A binder at this site had to cover hydrophobic side chains on a set of helices while accommodating the glutamates and arginines around them. The target was a co-chaperone DjlA N-terminal domain-containing protein from Myxococcota, and the binder was an antibody Fv.

Target sequence: MEEHQEAMVKSLVAVAWADGRMDGEETEVIEALLGAFEIEGDDAEAVREFAKEPKKLEDVPITDLSASDRRLLLQHAVILTFIDGEQSETERKILADLIARLHIPEAEAKSLLEAAEARAKRLLDLL

Starting design: VH: QVQLVQSGAEVKKPGSSVKVSCKASGGTNKYVVDHWVRQAPGQGLEWMGEIVLISGRTDYNQRFKGRVTITADESTSTAYMELSSLRSEDTAVYYCARAWGLFFPGIMTIWGQGTLVTVSS VL: DIVMTQTPLSLSVTPGQPASISCRSSQSLDYEYGPTLLHWYLQKPGQSPQLLIYEVSNRRSGVPDRFSGSGSGTDFTLKISRVEAEDVGVYYCMQSLYSPYTFGQGTKLEIK

Predicted starting complex, target first:
């Protein structure tokens, strides 16, 4: 597993913990992320070990994320908040905190959120 | 690691229905999208539809005009595709495939072994 | 429906030589809200399809770096820098941007 992919997956684990998606479903969420990024073997076990303890957005390894990785992370995080077809006030707050931590300019972040939401709604047909 | 194992080959008469099963050997994961794709003998691949497991929402290729029904049974980790009003041109290999569609839409990384359905009079 | 057109439909290549497969969509696959959803699958003789490249240019884990993808808009290309015997099969491009998802008609690659 490349360090770039490891940083991305660990970041999504931290978002999932912060979003409350890990409550009672830790194994299923972790395995979904491992499957999505096709991580196997020792690398998968490292991710499982990382995911054992609750994470906060402070645990996102932002120094290991390129500028484009940060934008991609935000887009995946938006999709994650829509995965049950709902987006709560808590989830919107988490996304705002993530944007600030990633140092994404406000105007660009608004555009990325709109794009990610449109993508998520199209994939889930929430309209 | 996850394997999709499909039900066996079937021979059907025109006008009847077929229901093909697809069992995930690694257990259930509600964060996937399961797809069905068919391939007529000597021809290419044709997407039939999908089911989003977390919501149960389906989307179908309109070419089949309501003849396709895709369902899933979470308790058995099994998805089903039923094709009704069979015609001879429905003779094909039917594949199930799995995507992490909420992150990677339509990117089918895991495929079943295929199920040959032969429709003959 | 978006029609995906592949050329050539058949390709016979000497081992070690390059191969190039073109895929054209009937309308642009450019998408402001995310990556371009154009993918390449290989179906080896007697097997199920397998993903090679997703989102135009990303190789699936385990796919050799002799495979590369490129393109935008309506025009996409899969290249194999040095064809090997294990590369035989039928290659399909596929779009997953607009329902129904559609495949190209396939390109059969053979070793001569």
């Amino acid at each position: 597993m490349e360090e770039h992919q490891e940083a991305m997956v660990k970041s999504l684990v931290a978002v999932a913990w912060a979003d409350g998606r890990m409550d009672g479903e830790e194994t299923e969420v972790i395995e979904a992320l491992l499957g999505a990024f096709e991580i196997e073997g020792d690398d998968a076990e490292a991710v499982r070990e990382f995911a054992k303890e609750p994470k906060k957005l402070e645990d996102v390894p932002i120094t290991d994320l390129s500028a484009s990785d940060r934008r991609l992370l935000l887009q995946h995080a938006v999709i994650l908040t829509f995965i049950d077809g709902e987006q709560s006030e808590t989830e919107r707050k988490i996304l705002a905190d993530l944007i600030a931590r990633l140092h994404i300019p406000e105007a660009e972040a608004k555009s990325l959120l709109e794009a990610a939401e449109a993508r998520a709604k199209r994939l889930l047909d929430l309209l | 690691q996850v394997q999709l194992v499909q039900s066996g080959a079937e021979v059907k008469k025109p006008g009847s229905s077929v229901k093909v099963s697809c069992k995930a050997s690694g257990g259930t994961n509600k964060y996937v999208v399961d797809h069905w794709v068919r391939q007529a003998p000597g021809q290419g691949l044709e997407w039939m539809g999908e089911i989003v497991l977390i919501s149960g929402r389906t989307d179908y290729n309109q070419r089949f005009k309501g003849r396709v029904t895709i369902t899933a049974d979470e308790s058995t980790s099994t998805a089903y595709m039923e094709l009704s009003s069979l015609r001879s041109e429905d003779t094909a290999v039917y594949y199930c495939a799995r995507a992490w569609g909420l992150f990677f839409p339509g990117i089918m990384t895991i495929w079943g072994q295929g199920t040959l359905v032969t429709v003959s009079s | 429906d978006i029609v995906m057109t592949q050329t050539p439909l058949s390709l016979s290549v000497t081992p070690g030589q390059p191969a190039s497969i073109s895929c054209r969509s009937s309308q642009s696959l450019d998408y402001e809200y995310g990556p371009t959803l154009l993918h390449w699958y290989l179906q080896k003789p007697g097997q199920s399809p397998q993903l090679l490249i997703y989102e135009v240019s990303n190789r699936r884990s385990g796919v050799p770096d002799r495979f590369s993808g490129s393109g935008s808009g309506t025009d996409f290309t899969l290249k194999i820098s040095r064809v090997e015997a294990e590369d035989v099969g039928v290659y399909y491009c596929m779009q997953s941007l607009y329902s129904p998802y559609t495949f190209g008609q396939g390109t059969k690659l053979e070793i001569k």

All structures and outcomes were computed rather than measured, with each mutation judged by how a structure prediction rated the interface. Numbering runs sequentially along each chain. Binder residues are marked VH or VL, and unmarked residues belong to the target.

## VH Trp100 to Glu

Changing VH Trp100 to Glu was predicted to be severely damaging. In the starting design, this CDR-H3 tryptophan lay against Ala32, Gly35 and Ala36 and hydrogen-bonded to the Gly35 backbone. Such small residues leave a flat helical face, which probably suits a broad ring better than a carboxylate. The variant could not be placed reliably on the target.

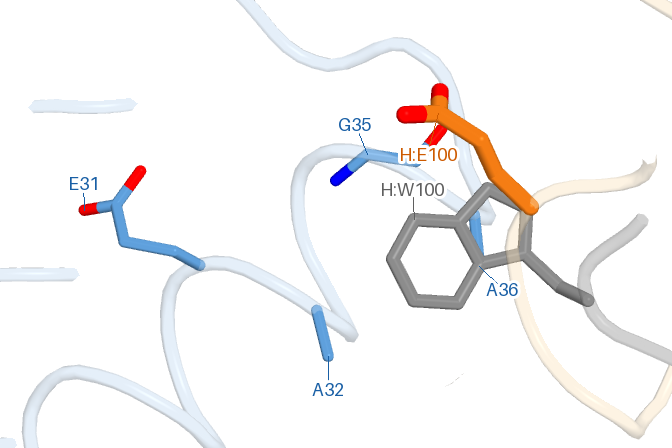
VH Trp100 to Glu beside Ala32, Gly35 and Ala36, with the old side chain gray, the new one orange and target residues blue. Only one of the repeated predictions is pictured each time, with dashes for its possible hydrogen bonds; some don't hold up in repeat predictions, and the text doesn't count them.

## VL Arg60 to Phe

With VL Arg60 mutated to Phe, predicted binding was greatly reduced. The CDR-L2 arginine had formed a salt bridge with Glu38, on a target loop. Phenylalanine cannot pair with that charge, a likely cause, although the modelled complex was too uncertain to interpret.

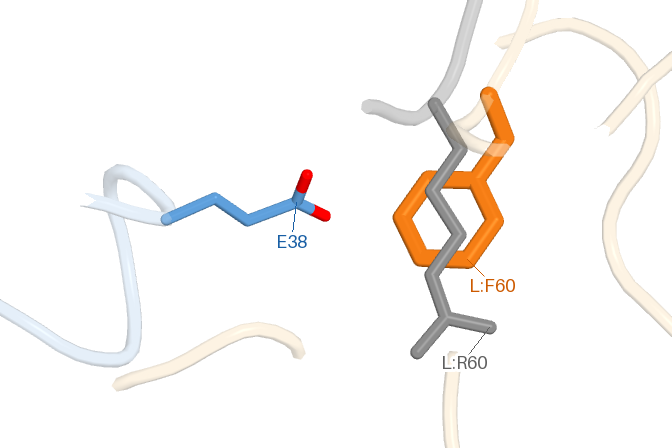
VL Arg60 to Phe, with the target's Glu38.

## VH Thr109 to Gly

The VH Thr109 to Gly variant came out behind the starting design in the prediction. The threonine only grazed Glu38, and glycine made no consistent contact, so the interface explained little. Glycine may have made CDR-H3 too flexible.

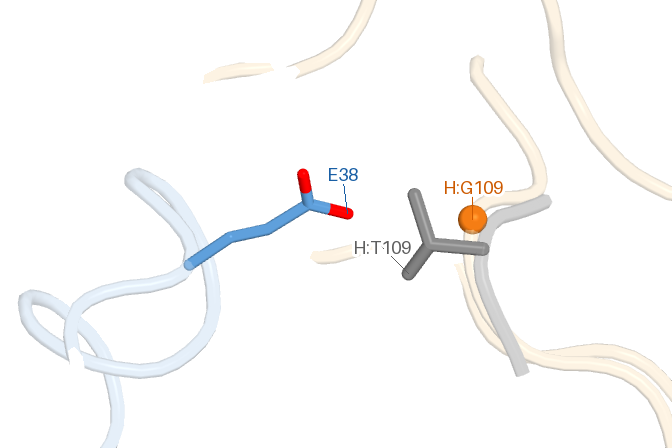
VH Thr109 to Gly near the target's Glu38.

## VL Tyr98 to His

Mutating VL Tyr98 to His improved predicted binding, and this became the best design so far. The CDR-L3 tyrosine had brushed Arg122, whereas histidine had no persistent target partner. The contacts did not account for the gain.

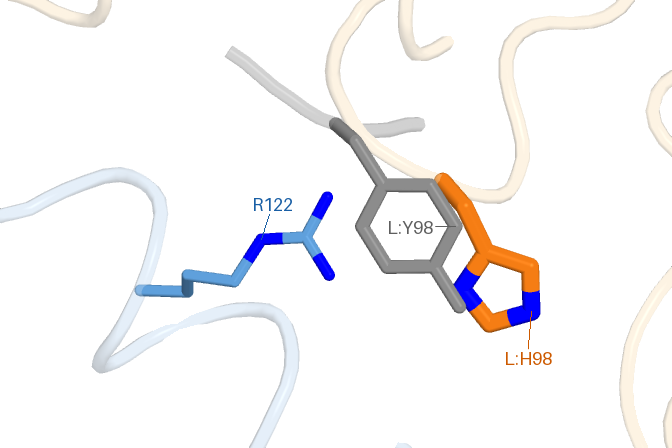
VL Tyr98 to His, with the target's Arg122.

## VH Tyr31 to Arg

The variant taking VH Tyr31 to Arg was predicted to bind more weakly than the best design so far. In CDR-H1, tyrosine hydrogen-bonded to Glu25 and rested against Glu28, Val29, Ala32 and Ile83. Arginine formed salt bridges with both glutamates and still reached Ile83, but gave up Val29 and Ala32. Neighbouring VH Lys30 also lost its bridge to Glu25, suggesting that the new charge competed with an existing one while sacrificing nonpolar contact.

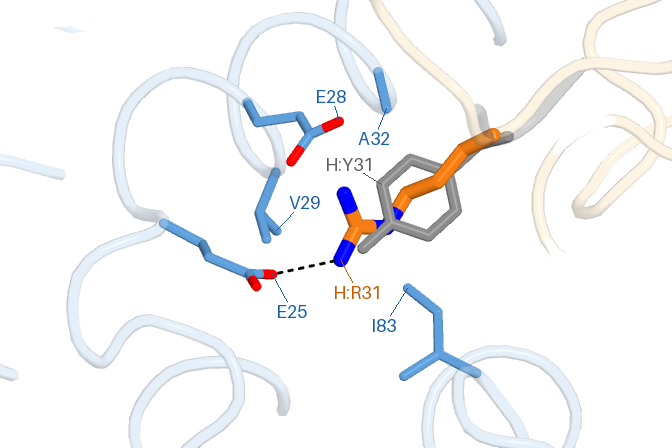
VH Tyr31 to Arg among Glu25, Glu28, Val29, Ala32 and Ile83.

## VL Arg60 to Tyr

Switching VL Arg60 to Tyr put the design far behind in the prediction. Arginine had both leaned on Glu38 and paired with its charge, and the variant yielded no dependable binding geometry. Tyrosine offers a hydroxyl that phenylalanine lacks, but neither is cationic, which pointed to a need for the charge or reach of arginine.

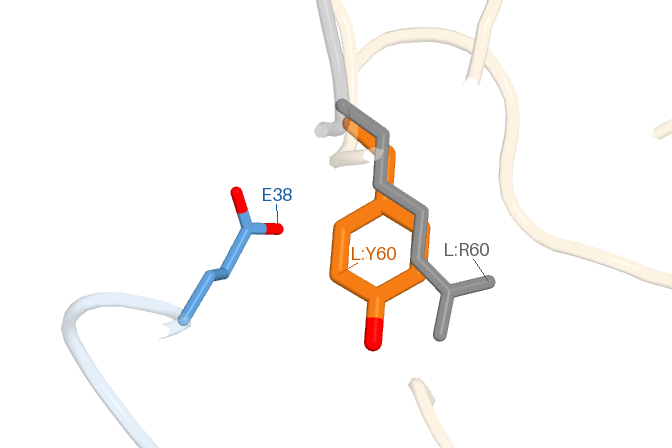
VL Arg60 to Tyr beside the target's Glu38.

## VL Gly34 to Leu

VL Gly34 to Leu was predicted to be advantageous and was carried forward with VL His98. Glycine had made only a glancing contact with Gln75. Leucine extended from CDR-L1 to meet Gln75, Ala115, Ala116 and Arg119, probably filling space between the helices. Even glutamine and arginine have aliphatic stems that a leucine can use.

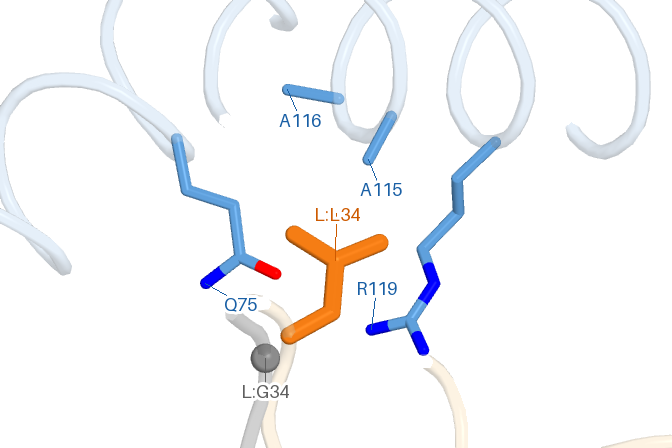
VL Gly34 to Leu among Gln75, Ala115, Ala116 and Arg119.

## VH Arg57 to Trp

Mutation of VH Arg57 to Trp reduced predicted binding. The CDR-H2 arginine lay against Asp125, and tryptophan kept that contact and added a hydrogen bond, so the contacts alone did not explain the loss. A positive charge may be preferable near this aspartate, even without a salt bridge.

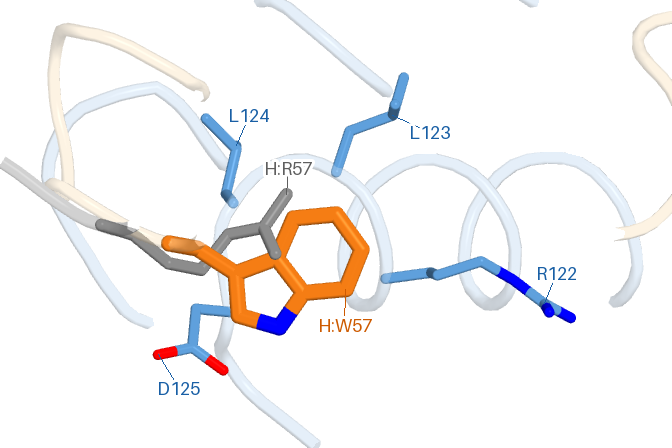
VH Arg57 to Trp, with Arg122, Leu123, Leu124 and Asp125.

## VH Phe103 to Tyr

With VH Phe103 changed to Tyr, the Fv was predicted to bind much more weakly. The CDR-H3 phenylalanine sat among Leu33, His76, Ile79 and Leu80. Tyrosine gained a backbone hydrogen bond with His76 but lost Ile79. Its hydroxyl was probably costly to accommodate in so hydrophobic a pocket, through either crowding or desolvation.

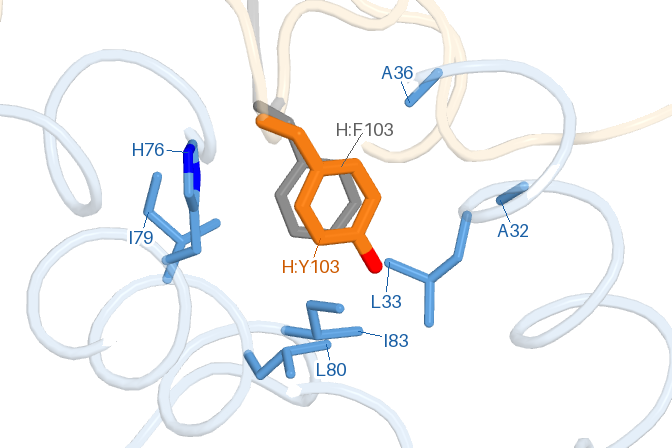
VH Phe103 to Tyr amid Leu33, His76, Ile79 and Leu80.

## VL Tyr31 to Glu

The VL Tyr31 to Glu variant came out ahead in the prediction, and the mutation joined VL Leu34 and VL His98 in the best design so far. Tyrosine's contact with Ala115 gave way to a salt bridge with Arg119, plausibly a better use of this CDR-L1 position beside a basic stretch of helix. Elsewhere, VH Leu102 picked up contact with Ile83.

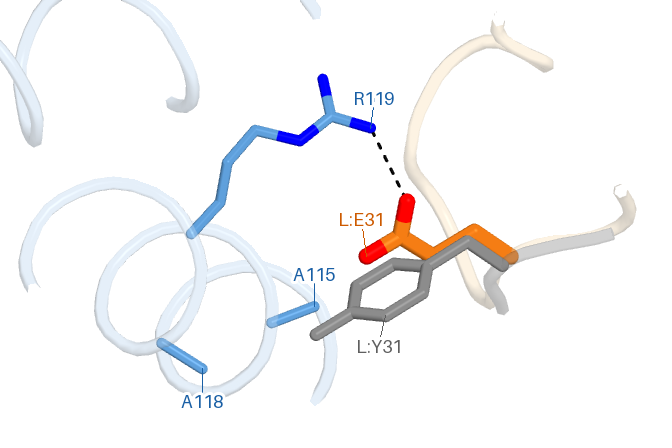
VL Tyr31 to Glu beside Ala115, Ala118 and Arg119.

## VL Tyr33 to Phe

Taking VL Tyr33 to Phe left predicted binding essentially unchanged, and tyrosine was retained. Both rings lay against Ser111 and Leu112, while only tyrosine reached Glu108. The hydroxyl therefore seemed to contribute little.

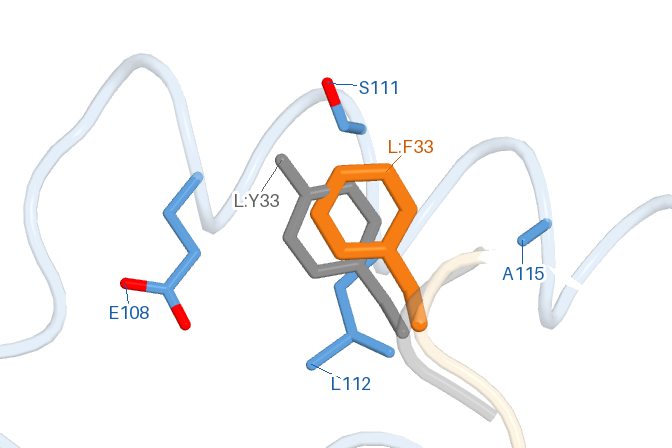
VL Tyr33 to Phe, with Glu108, Ser111, Leu112 and Ala115.

## VH Asn29 to Trp

VH Asn29 to Trp was predicted to be tolerated, but brought no clear advantage and was not kept. Asparagine had touched Glu28 and Ala32 and hydrogen-bonded to the Glu28 backbone, whereas tryptophan found no stable partner. VH Lys30 and VH Tyr31 also lost hydrogen bonds. However, VH Thr28 now met Glu28 and Ala32, and VH Lys30 met Val29, which may have compensated.

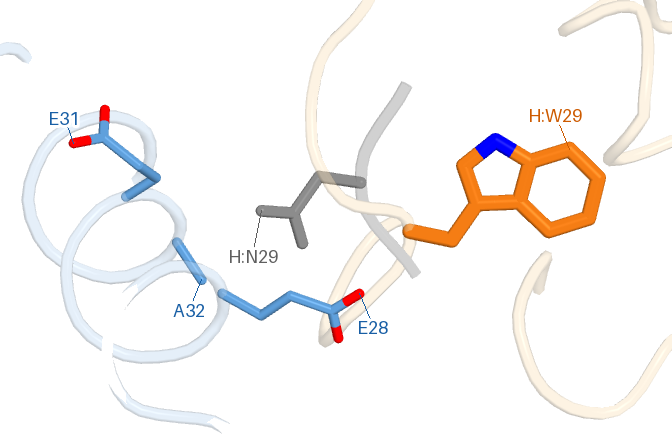
VH Asn29 to Trp near Glu28, Glu31 and Ala32.

## VH Pro105 to Ser

Changing VH Pro105 to Ser sharply reduced predicted binding. Proline had rested on Leu123, which serine scarcely reached. The Fv shifted on the target, and although VL Leu34 gained contact with Leu112, both VH Lys30 and VH Tyr31 lost their polar links to Glu25. Proline probably supplied both a nonpolar surface and a constraint on the shape of CDR-H3.

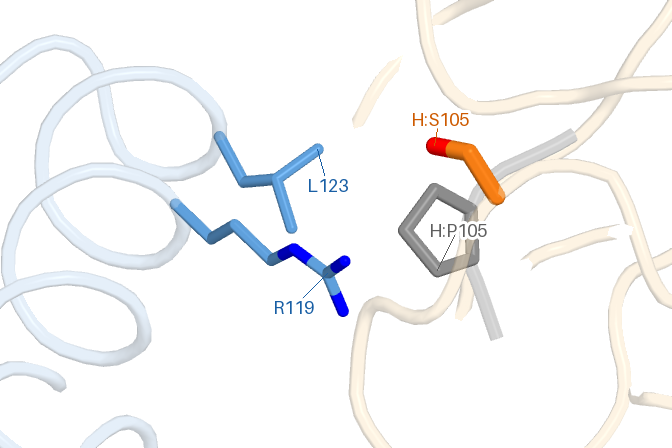
VH Pro105 to Ser beside Arg119 and Leu123.

## VH Phe104 to Gly

Cutting VH Phe104 to Gly was predicted to be highly damaging. The ring had covered Ala36, Phe37 and His76, while glycine merely skimmed Ile79 and Leu123. VH Asn29 lost its hold on Glu28 and Ala32 as well. New contacts, including VH Tyr31 against Leu80, apparently could not replace the missing aromatic surface.

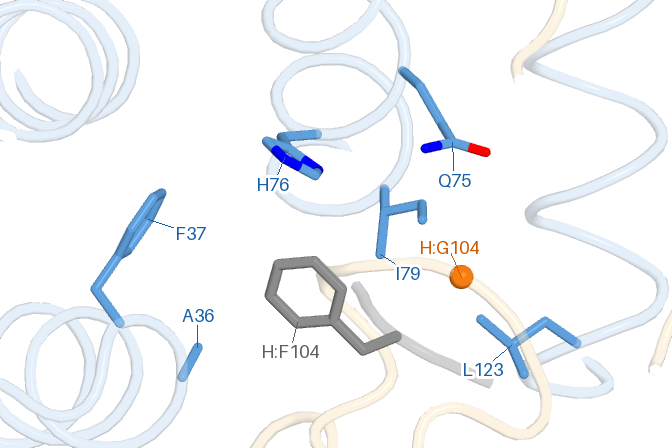
VH Phe104 to Gly, with Ala36, Phe37, His76, Ile79 and Leu123.

## VL Leu37 to Lys

The VL Leu37 to Lys variant was predicted to bind more weakly. Leucine had lain alongside Arg119, whereas lysine made no lasting target contact, perhaps because the like charges repelled. In CDR-H2, VH Arg57 released Leu123 and Asp125 as nearby binder residues engaged Leu123 and Leu124.

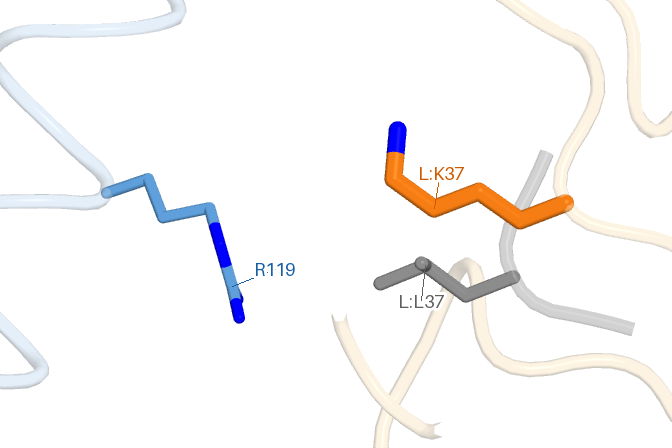
VL Leu37 to Lys near the target's Arg119.

## The resulting design

The best design overall combined VL Tyr31 to Glu, VL Gly34 to Leu and VL Tyr98 to His. It was predicted to bind much more tightly than the starting design, with a confidently modelled interface.

Final design: VH: QVQLVQSGAEVKKPGSSVKVSCKASGGTNKYVVDHWVRQAPGQGLEWMGEIVLISGRTDYNQRFKGRVTITADESTSTAYMELSSLRSEDTAVYYCARAWGLFFPGIMTIWGQGTLVTVSS VL: DIVMTQTPLSLSVTPGQPASISCRSSQSLDEEYLPTLLHWYLQKPGQSPQLLIYEVSNRRSGVPDRFSGSGSGTDFTLKISRVEAEDVGVYYCMQSLHSPYTFGQGTKLEIK

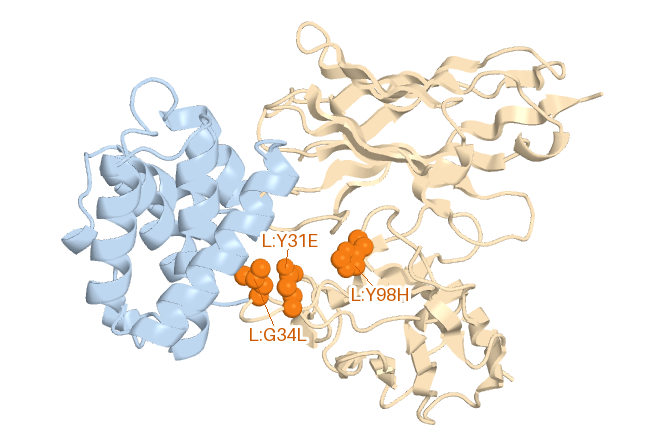
The final complex, with the target pale blue, the binder pale orange and side chains differing from the start as orange spheres.

The predictions favored a hydrophobic CDR-H3 at the heart of the interface: VH Trp100 on the flat face around Gly35, VH Phe103 among Leu33, Ile79 and Leu80, VH Phe104 against Phe37, and VH Pro105 on Leu123. Leucines at VL positions 34 and 37 extended that surface to Arg119. Around it, they favored complementary charges, with VL Arg60 facing Glu38 and VL Glu31 facing Arg119. For less evident reasons, they also preferred VH Arg57, VH Thr109 and VL His98.

VL position 33 accepted either ring tested, and VH position 29 tolerated tryptophan. The changes to avoid, by these predictions, were shrinking the central hydrophobic side chains or making them more polar, replacing the arginines near acidic loops with aromatics, placing a positive charge beside Arg119, and trading the ring of VH Tyr31 for extra salt bridges.